# Shaping a nanobody interface on a bacterial phospholipase

The starting design is a nanobody (VHH) that rests on a phospholipase from unclassified Rhodospirillaceae, mainly through CDR2 and CDR3.

Starting nanobody: EVQLVESGGGVVQPGGSLRLSCAASGSTSDIAIMAWYRQAPGKQRELVALIYNGIVLRSADSVKGRFTISRVNAKDTVYLQMNSLRPEDTALYYCYMQPLRVLNPRDYWGQGTLVTVSS

Target: MLSGPQIPPQSGNAKQLVVFIHGYGADGNDLIGLAPYFAALLPDALFISPHGWERCEMGMGRQWFSLGGWQPGLDWPAKAWDEILSCGKMLNGWLDATLAENNIAPENLALIGFSQGTMMSLHVGLRRVVPPAAILGYSGALMGQSVLSEEIISRPPVLLVHGEQDPIVSFSEMASAEKKLKELNVPVQTYARPGLPHGIDDEGIARGAQFLAAAFGAT

Modelled complex:
């Protein structure tokens, strides 16, 4: 099972689970430091940031799936898709176990992804039997759009935040994801960040925190 | 603070080759995003090729098969090998780097090195 850092709820009573899913080449320590910004609006949230299940094939850090065959704007190679499917099954099982261990109902889950982690958060969150309260995706893409109409199970609210100057994951991926999600009746919002390369700025965090607080208040 | 210094530009005949180099001060890791961009006269700056963690993530269609980006991790240097050069490759070539940092990232640009392809 996955391990990683966590931050207990400020209130001492865990009513929601918020899971950070980091990007390629990082680990669970990368995003957990963002938890205090979200916790200010979510005093009952337990934050967990699991380490990616694989070591990167090159360099340092962890990954959810290999980037060896990745190309922006194209459908993934068959091998990469198989890895996304396998990782998605493992993440889904880990989420179920983690929710049960903490006595948190599955509708009180939110996923926060960055880059590759957004790709996995969208993949898993849209295929959960009980929809999470929200998916917050930073600097990512919607993978497997050609099969999503056949595979989608749930339609949680989604917020996508993306830097206009992102050289890694093209800014156009946000519009592409939005279009597909709207076609499938997923409530989706987007928030473009002028001047931002691959990363998250203060405005993106503030908007994300407001989005999660609203989503948990609606549930 | 990161500083990027490009070299290797010059004048070359069509069909020729050049190798651009970019030395990055303050970079000690293969976790930085590094790229080459170019700007032809009167045109917008465009991405040529991008490398991250030893993996080439992007290469512009117009240069695919002719230009190769590479990085020597121990030397904090990124290269652009340019083969089969064409007049339309004439541009100011910029080195780009973004240290991997999620919160409030910064990016860095070199001053550029001029490549002229003419007979």
């Amino acid at each position: 099972m996955l391990s990683g850092p966590q931050i207990p709820p400020q209130s001492g009573n865990a009513k929601q689970l918020v899971v950070f899913i980091h990007g390629y080449g990082a680990d669970g320590n990368d995003l957990i430091g963002l938890a205090p910004y979200f916790a200010a609006l979510l005093p009952d949230a337990l934050f967990i940031s699991p380490h990616g299940w694989e070591r990167c094939e090159m360099g340092m850090g962890r990954q959810w799936f290999s980037l060896g065959g990745w190309q922006p704007g194209l459908d993934w190679p068959a091998k990469a898709w198989d890895e996304i499917l396998s990782c998605g099954k493992m993440l889904n099982g880990w989420l179920d176990a983690t929710l049960a261990e903490n006595n948190i109902a599955p509708e009180n889950l939110a996923l926060i992804g960055f880059s590759q982690g957004t790709m996995m958060s969208l993949h898993v969150g849209l295929r959960r039997v009980v929809p999470p309260a929200a998916i917050l995706g930073y600097s990512g893409a919607l993978m497997g759009q050609s099969v999503l109409s056949e595979e989608i199970i749930s339609r949680p609210p989604v917020l996508l935040v993306h830097g206009e100057q992102d050289p890694i994951v093209s800014f156009s991926e946000m519009a592409s994801a939005e279009k597909k999600l709207k076609e499938l009746n997923v409530p989706v919002q987007t928030y473009a960040r002028p001047g931002l390369p691959h990363g998250i700025d203060d405005e993106g965090i503030a908007r994300g925190a407001q989005f999660l607080a609203a989503a948990f208040g609606a549930t | 603070e990161v500083q990027l210094v490009e070299s290797g530009g010059g004048v070359v005949q069509p069909g020729g080759s050049l190798r651009l180099s970019c030395a990055a001060s303050g970079s000690t890791s293969d976790i930085a995003i590094m790229a080459w961009y170019r700007q032809a006269p009167g045109k917008q700056r465009e991405l040529v090729a991008l490398i991250y963690n030893g993996i080439v993530l992007r290469s512009a269609d117009s240069v695919k098969g002719r230009f190769t980006i590479s990085r020597v991790n121990a030397k904090d240097t990124v290269y652009l090998q340019m083969n089969s050069l064409r007049p339309e490759d004439t541009a100011l070539y910029y080195c780009y780097m973004q240290p991997l940092r999620v919160l409030n990232p910064r990016d860095y640009w070199g001053q550029g090195t001029l490549v002229t392809v003419s007979s």

Numbering is sequential along each chain and follows no antibody scheme. CDR2 lies across loops bearing target Tyr24, Met58, Leu67 and Ile168. CDR3 follows the target from Leu196 to Asp202, pairing backbones with Ile200, and reaches the target's helical Leu34 and Tyr37. All structures and outcomes here are computed, and none has been tested experimentally.

## CDR2 and the CDR3 backbone pairing

I55R/R101L/N104R changes Ile55, which lies against target Tyr24, Met58 and Leu67; Arg101, which grazes target His198; and Asn104, which hydrogen-bonds to target Ile200 and Asp202. The variant ranks far lower. Arg55 and Arg104 form salt bridges with target Glu57 and Asp202, apparently too little to repay the lost packing and hydrogen bonds.

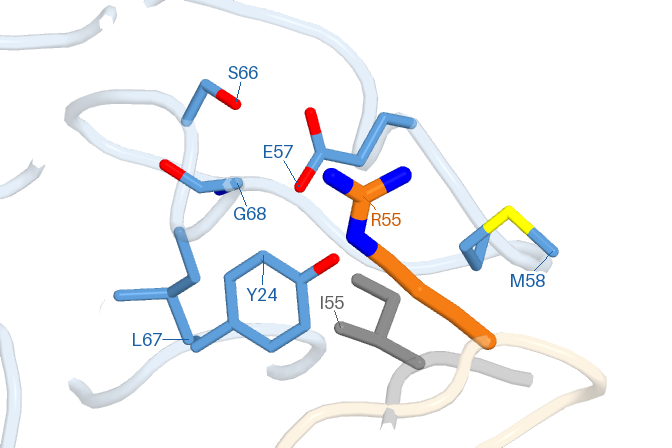
I55R near target Tyr24, Glu57, Met58 and Leu67, with the old side chain gray, the new one orange and the target blue. In every panel, a dashed line is a polar contact in that particular model; the discussion ignores those that don't recur across predictions.

N53M/P105R replaces Asn53, which touches target Tyr24 and the Met58 backbone, and Pro105, seated on target Leu196, Pro197 and Gly199. The pair is predicted to be tolerated, with no real gain. Met53 packs more broadly, perhaps offsetting Arg105's narrower contact and the loss of backbone pairing with target Ile200.

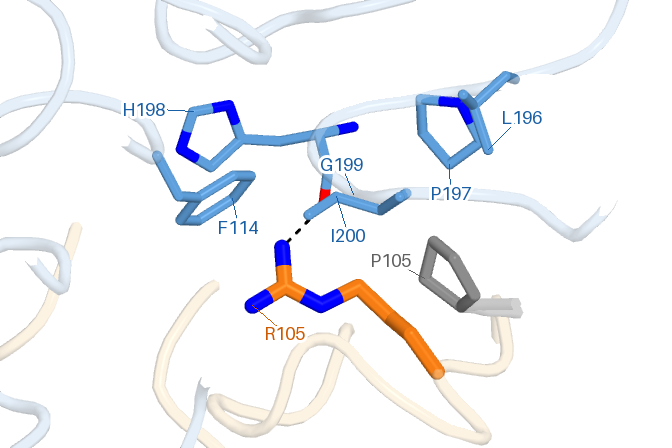
P105R beside target Leu196, Pro197 and Gly199.

In Y52K/N53F, both original residues lean on target Tyr24, and Tyr52 also bonds to its backbone. Predicted binding is worse. Phe53 spreads over target Tyr24, Gly25 and Met58, but Lys52 hardly engages, so the missing tyrosine is the likelier cause.

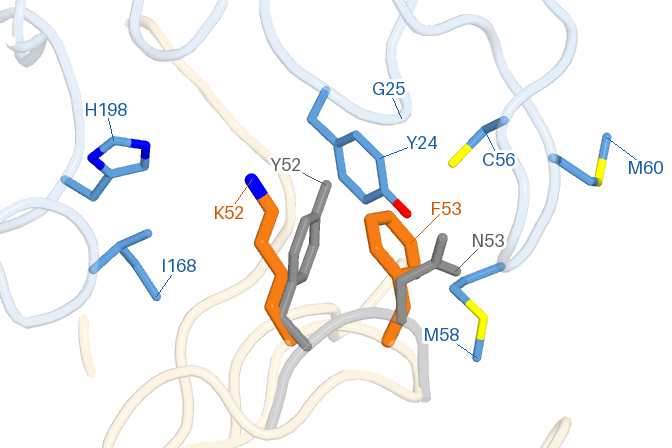
Y52K/N53F near target Tyr24, Gly25 and Met58.

D30S/R101K alters the binder's Asp30, which has no stable contact, and the peripheral Arg101. The ranking holds level. Asn53 loses its bond to target Met58, but both new side chains stay marginal, which probably explains the indifference.

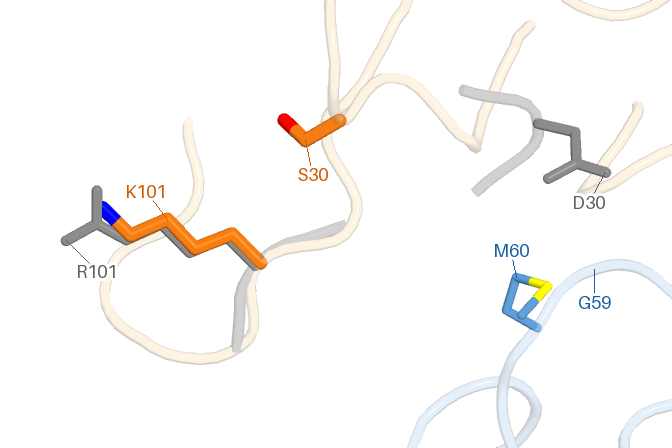
D30S/R101K with target Gly59 and Met60.

N53Y/V102N changes Asn53, beside target Tyr24, and Val102, nestled among target Leu31, Phe114 and Ile200. The predicted effect is neutral. Tyr53 widens its packing, while Asn102 keeps the backbone pairing and trades some nonpolar contact for a hydrogen bond to target Asp30. Gains and losses may cancel.

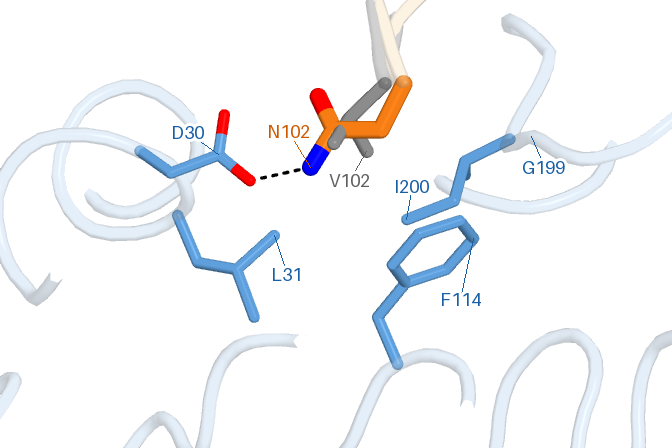
V102N among target Asp30, Leu31, Phe114 and Ile200.

Q98F/N104Y/P105V replaces Gln98, bonded to the target's His198 backbone, Asn104, bonded to target Asp202, and Pro105, resting on target Pro197. It is predicted to be severely damaging. No reliable pose emerges, so the loss of the amide hydrogen bonds is only a possible explanation.

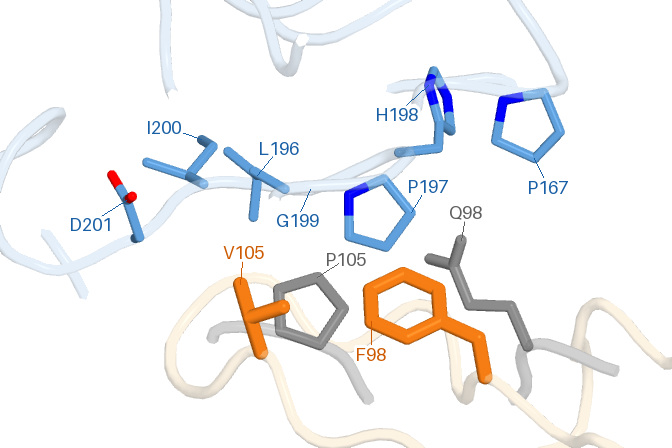
Q98F and P105V with target Pro197, His198 and Gly199.

## Around target Pro197, Ile168 and Tyr24

D107E lengthens Asp107, which only brushes target Pro197. This variant ranks higher and becomes the parent sequence. Glu107 settles against that proline, probably because an extra methylene adds reach without changing charge. Elsewhere, Tyr52 gains contact with target Leu67, and Leu100 with target Gly25.

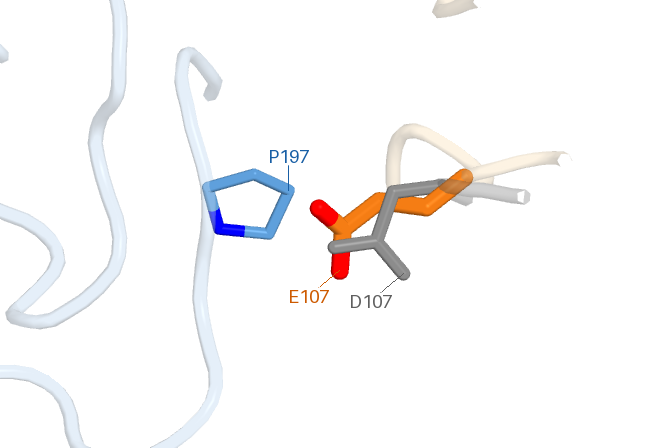
D107E beside target Pro197.

L50W/I55Y enlarges Leu50, on target Pro167 and Ile168, and Ile55, on target Tyr24 and Met58. The variant is predicted to bind much worse. Of those partners, Trp50 keeps only Ile168 and Tyr55 only Met58, suggesting that the rings fit poorly where aliphatic chains sat.

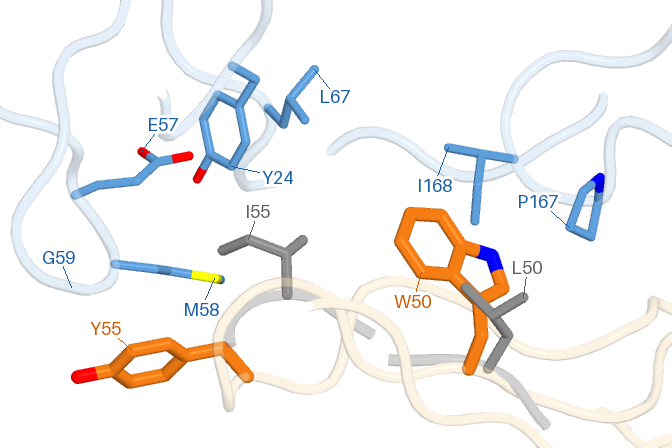
L50W/I55Y with target Tyr24, Met58, Pro167 and Ile168.

N53F/L100K replaces Asn53, now against target Tyr24 and Gly59 and bonded to the Met60 backbone, and Leu100, on target Gly25. The pair is predicted to be advantageous and is carried forward. Phe53 covers target Tyr24, Gly25 and Met58, while Lys100 makes little contact. Aromatic packing may help, as may a more polar position 100, but neither substitution is tested alone.

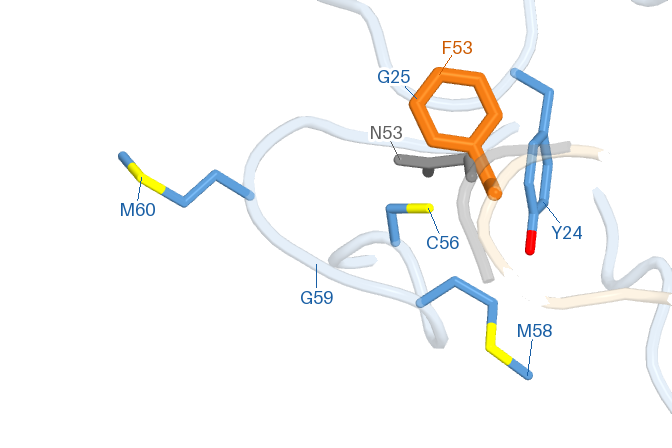
N53F near target Tyr24, Gly25, Met58 and Met60.

L50F/Q98Y puts rings in place of Leu50, on target Pro167 and Ile168, and Gln98, on target Pro197 and His198. It ranks far below the parent sequence. Both positions keep their partners, but Pro105 and Glu107 lose target Pro197, so added bulk may be displacing CDR3.

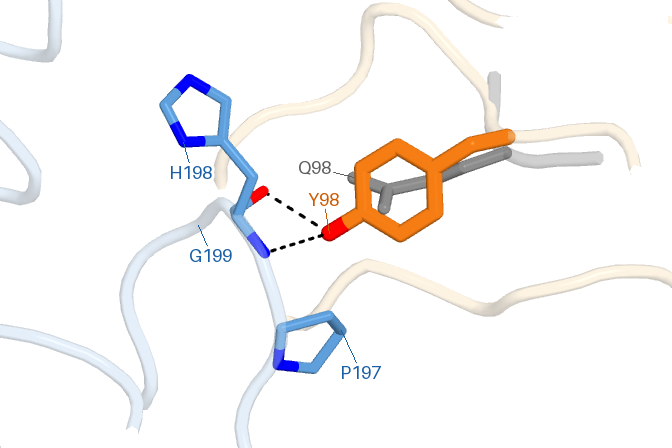
Q98Y beside target Pro197, His198 and Gly199.

## The CDR3 tip

L103I/N104F/P105N changes Leu103, on target Leu34, Asn104, bonded to target Asp202, and Pro105, on the target's Pro197 loop. The combination is predicted to be tolerated, leaving the rank about unchanged. Phe104 retains backbone pairing and lies against target Tyr37, Asp201, Asp202 and Ile205, possibly compensating for a loosely placed Asn105.

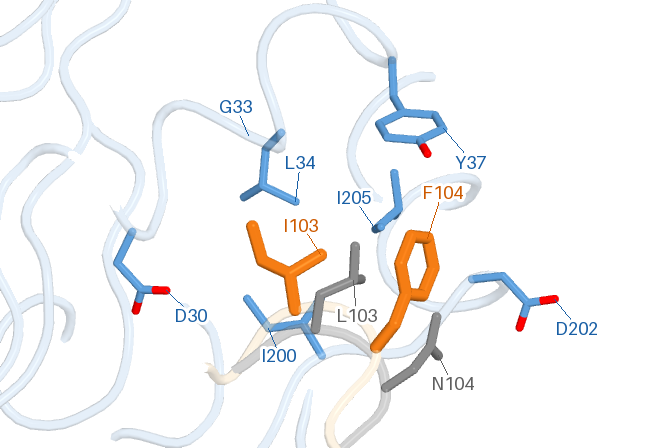
L103I and N104F near target Leu34, Tyr37, Asp202 and Ile205.

V102L/P105L replaces Val102, among target Leu31, Phe114 and Ile200, and Pro105, on target Leu196, Pro197 and Gly199. Predicted binding falls sharply. The leucines keep only target Phe114 and Pro197, respectively, and the pairing with target Ile200 disappears. N53M/P105R tolerates losing that pairing, so the reduced packing probably matters too.

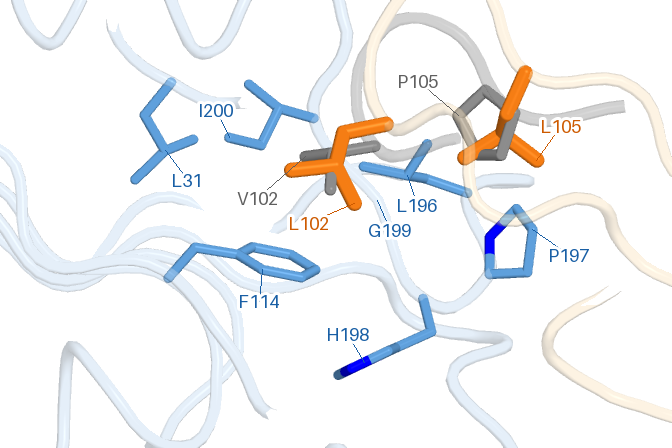
V102L/P105L with target Leu31, Phe114, Pro197 and Ile200.

## The CDR2 face and the target's helical patch

I55E puts a charge in place of Ile55, which contacts target Met58 and Leu67. The variant ranks about level. Glu55 still touches target Leu67 despite the like charge of target Glu57 nearby, perhaps because the site is partly exposed to water.

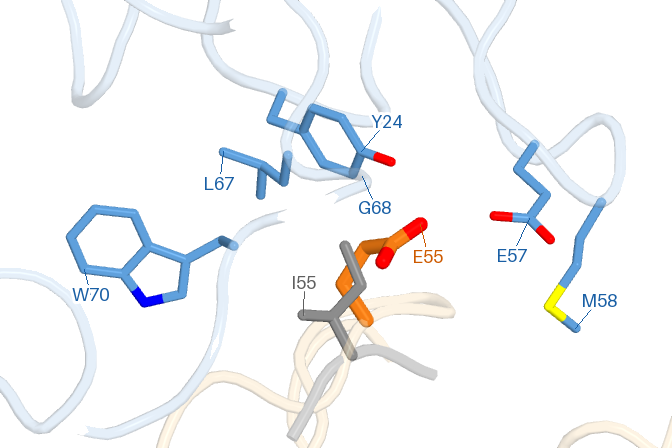
I55E near target Glu57, Met58 and Leu67.

M34D/I55L/R58K changes the binder's Met34, without steady target contact; Ile55, on target Met58 and Leu67; and Arg58, bonded to the backbone of target Pro167 and Ile168. It is predicted to bind better and becomes the parent sequence. Leu55 and Lys58 preserve those contacts, Lys58 adds packing on target Ile168, and Tyr52 gains a hydrogen bond to target His198. Asp34 stays off the interface. CDR2 may be seated better, though no single substitution can be credited.

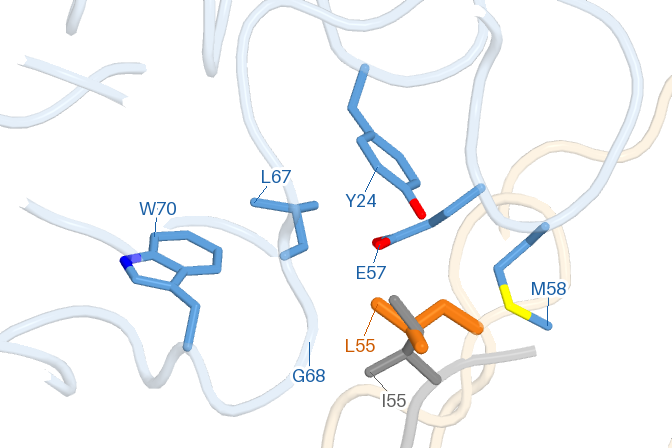
I55L beside target Met58 and Leu67.

I33Y/Y52R/L103D replaces Ile33, on target Ile168; Tyr52, among target Tyr24, Leu67, Ile168 and His198; and Leu103, on target Leu34 and Tyr37. The set is predicted to be highly damaging. The pose is too uncertain to read, although placing charges at largely nonpolar sites is a plausible cause.

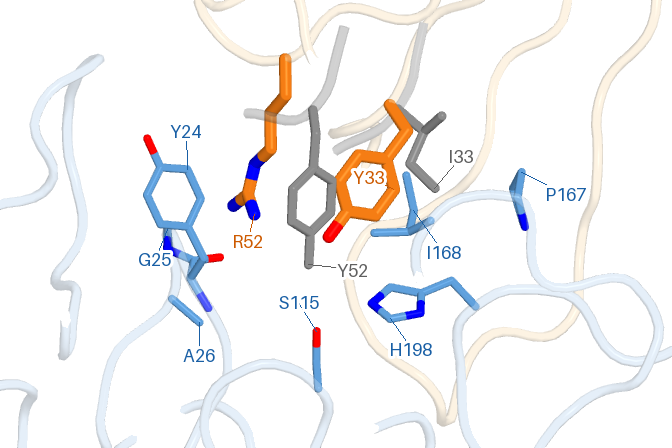
I33Y and Y52R, laid onto the earlier design's pose, near target Tyr24, Ile168 and His198.

F53K/L55G removes Phe53 from target Tyr24 and Gly25, and Leu55 from target Met58 and Leu67. The variant ranks lower. Lys53 bonds to the target's Tyr24 backbone, but Gly55 offers almost no contact and Tyr52 loses target Leu67. Lost nonpolar surface likely outweighs the new bond.

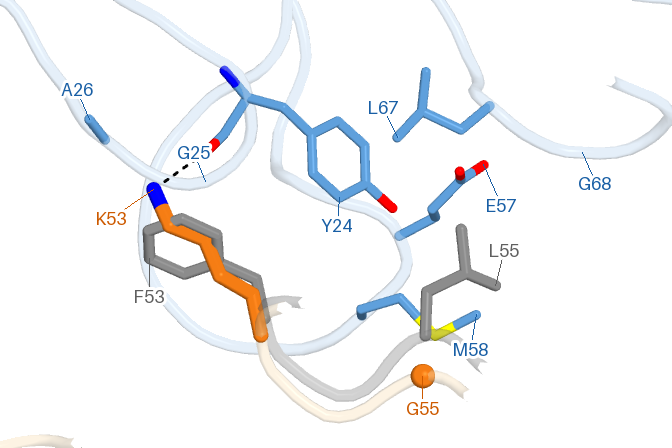
F53K/L55G with target Tyr24, Gly25, Met58 and Leu67.

L103F enlarges Leu103, which rests on target Leu34 and Tyr37. Predicted binding is essentially unchanged. Phe103 additionally reaches target Asp201, Asp202 and Ile205, while Gln98 loses target Pro197. The contacts do not clearly explain why the wider footprint brings no gain.

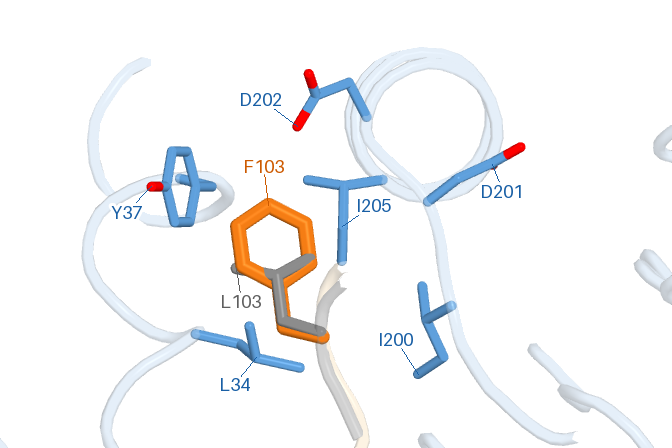
L103F near target Leu34, Tyr37 and Ile205.

L50H/G54L changes Leu50, on target Pro167 and Ile168, and Gly54, which skims target Met58. It is predicted to bind worse. Leu54 gains packing on target Met58 and Met60, but His50 loses target Pro167, Leu57 loses target Ile168, and Lys58 loses its bonds to both. Loosening this patch probably costs more than Leu54 adds.

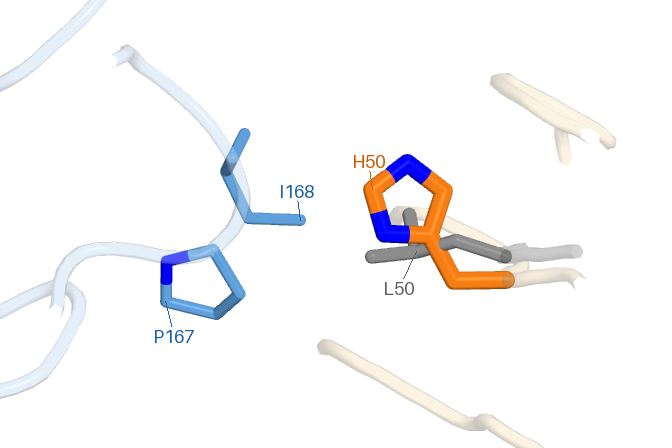
L50H beside target Pro167 and Ile168.

## The interface as a whole

The best design carries M34D/N53F/I55L/R58K/L100K/D107E. It ranks far higher than the start, and its interface is predicted with confidence.

Final nanobody: EVQLVESGGGVVQPGGSLRLSCAASGSTSDIAIDAWYRQAPGKQRELVALIYFGLVLKSADSVKGRFTISRVNAKDTVYLQMNSLRPEDTALYYCYMQPKRVLNPREYWGQGTLVTVSS

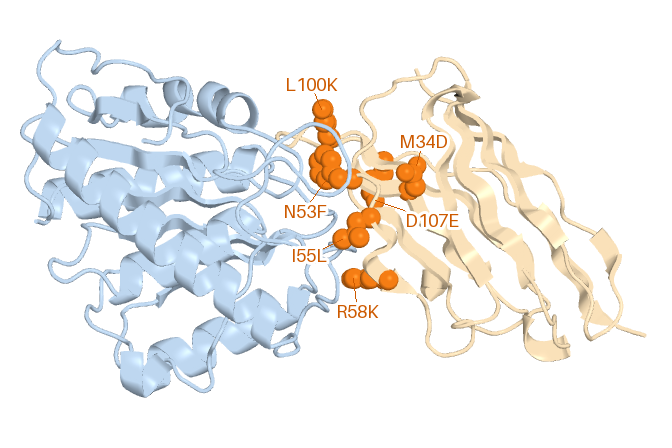
The final complex, with the target pale blue, the binder pale orange and side chains that differ from the start as orange spheres.

Around CDR2, the predictions favor aromatic Tyr52 and Phe53 against target Tyr24, and aliphatic Ile33, Leu50 and Leu57 around target Ile168, with Lys58 bonding to that loop's backbone. Leucine suits position 55, though glutamate is tolerated.

In CDR3, they favor Gln98 bonded to target His198, compact Val102 and Asn104 pairing backbones with target Ile200, and Pro105 and Glu107 on target Pro197. Position 103 accepts several hydrophobic side chains against target Leu34.

The changes to avoid come from combined substitutions, so individual blame is uncertain: rings at 50 or 98, a positive charge replacing Tyr52, arginine, tyrosine or glycine at 55, leucines at both 102 and 105, and an acid at 103. Overall, the predictions favor closely fitting nonpolar contacts and preserved hydrogen bonds to the target backbone over extra bulk or new salt bridges.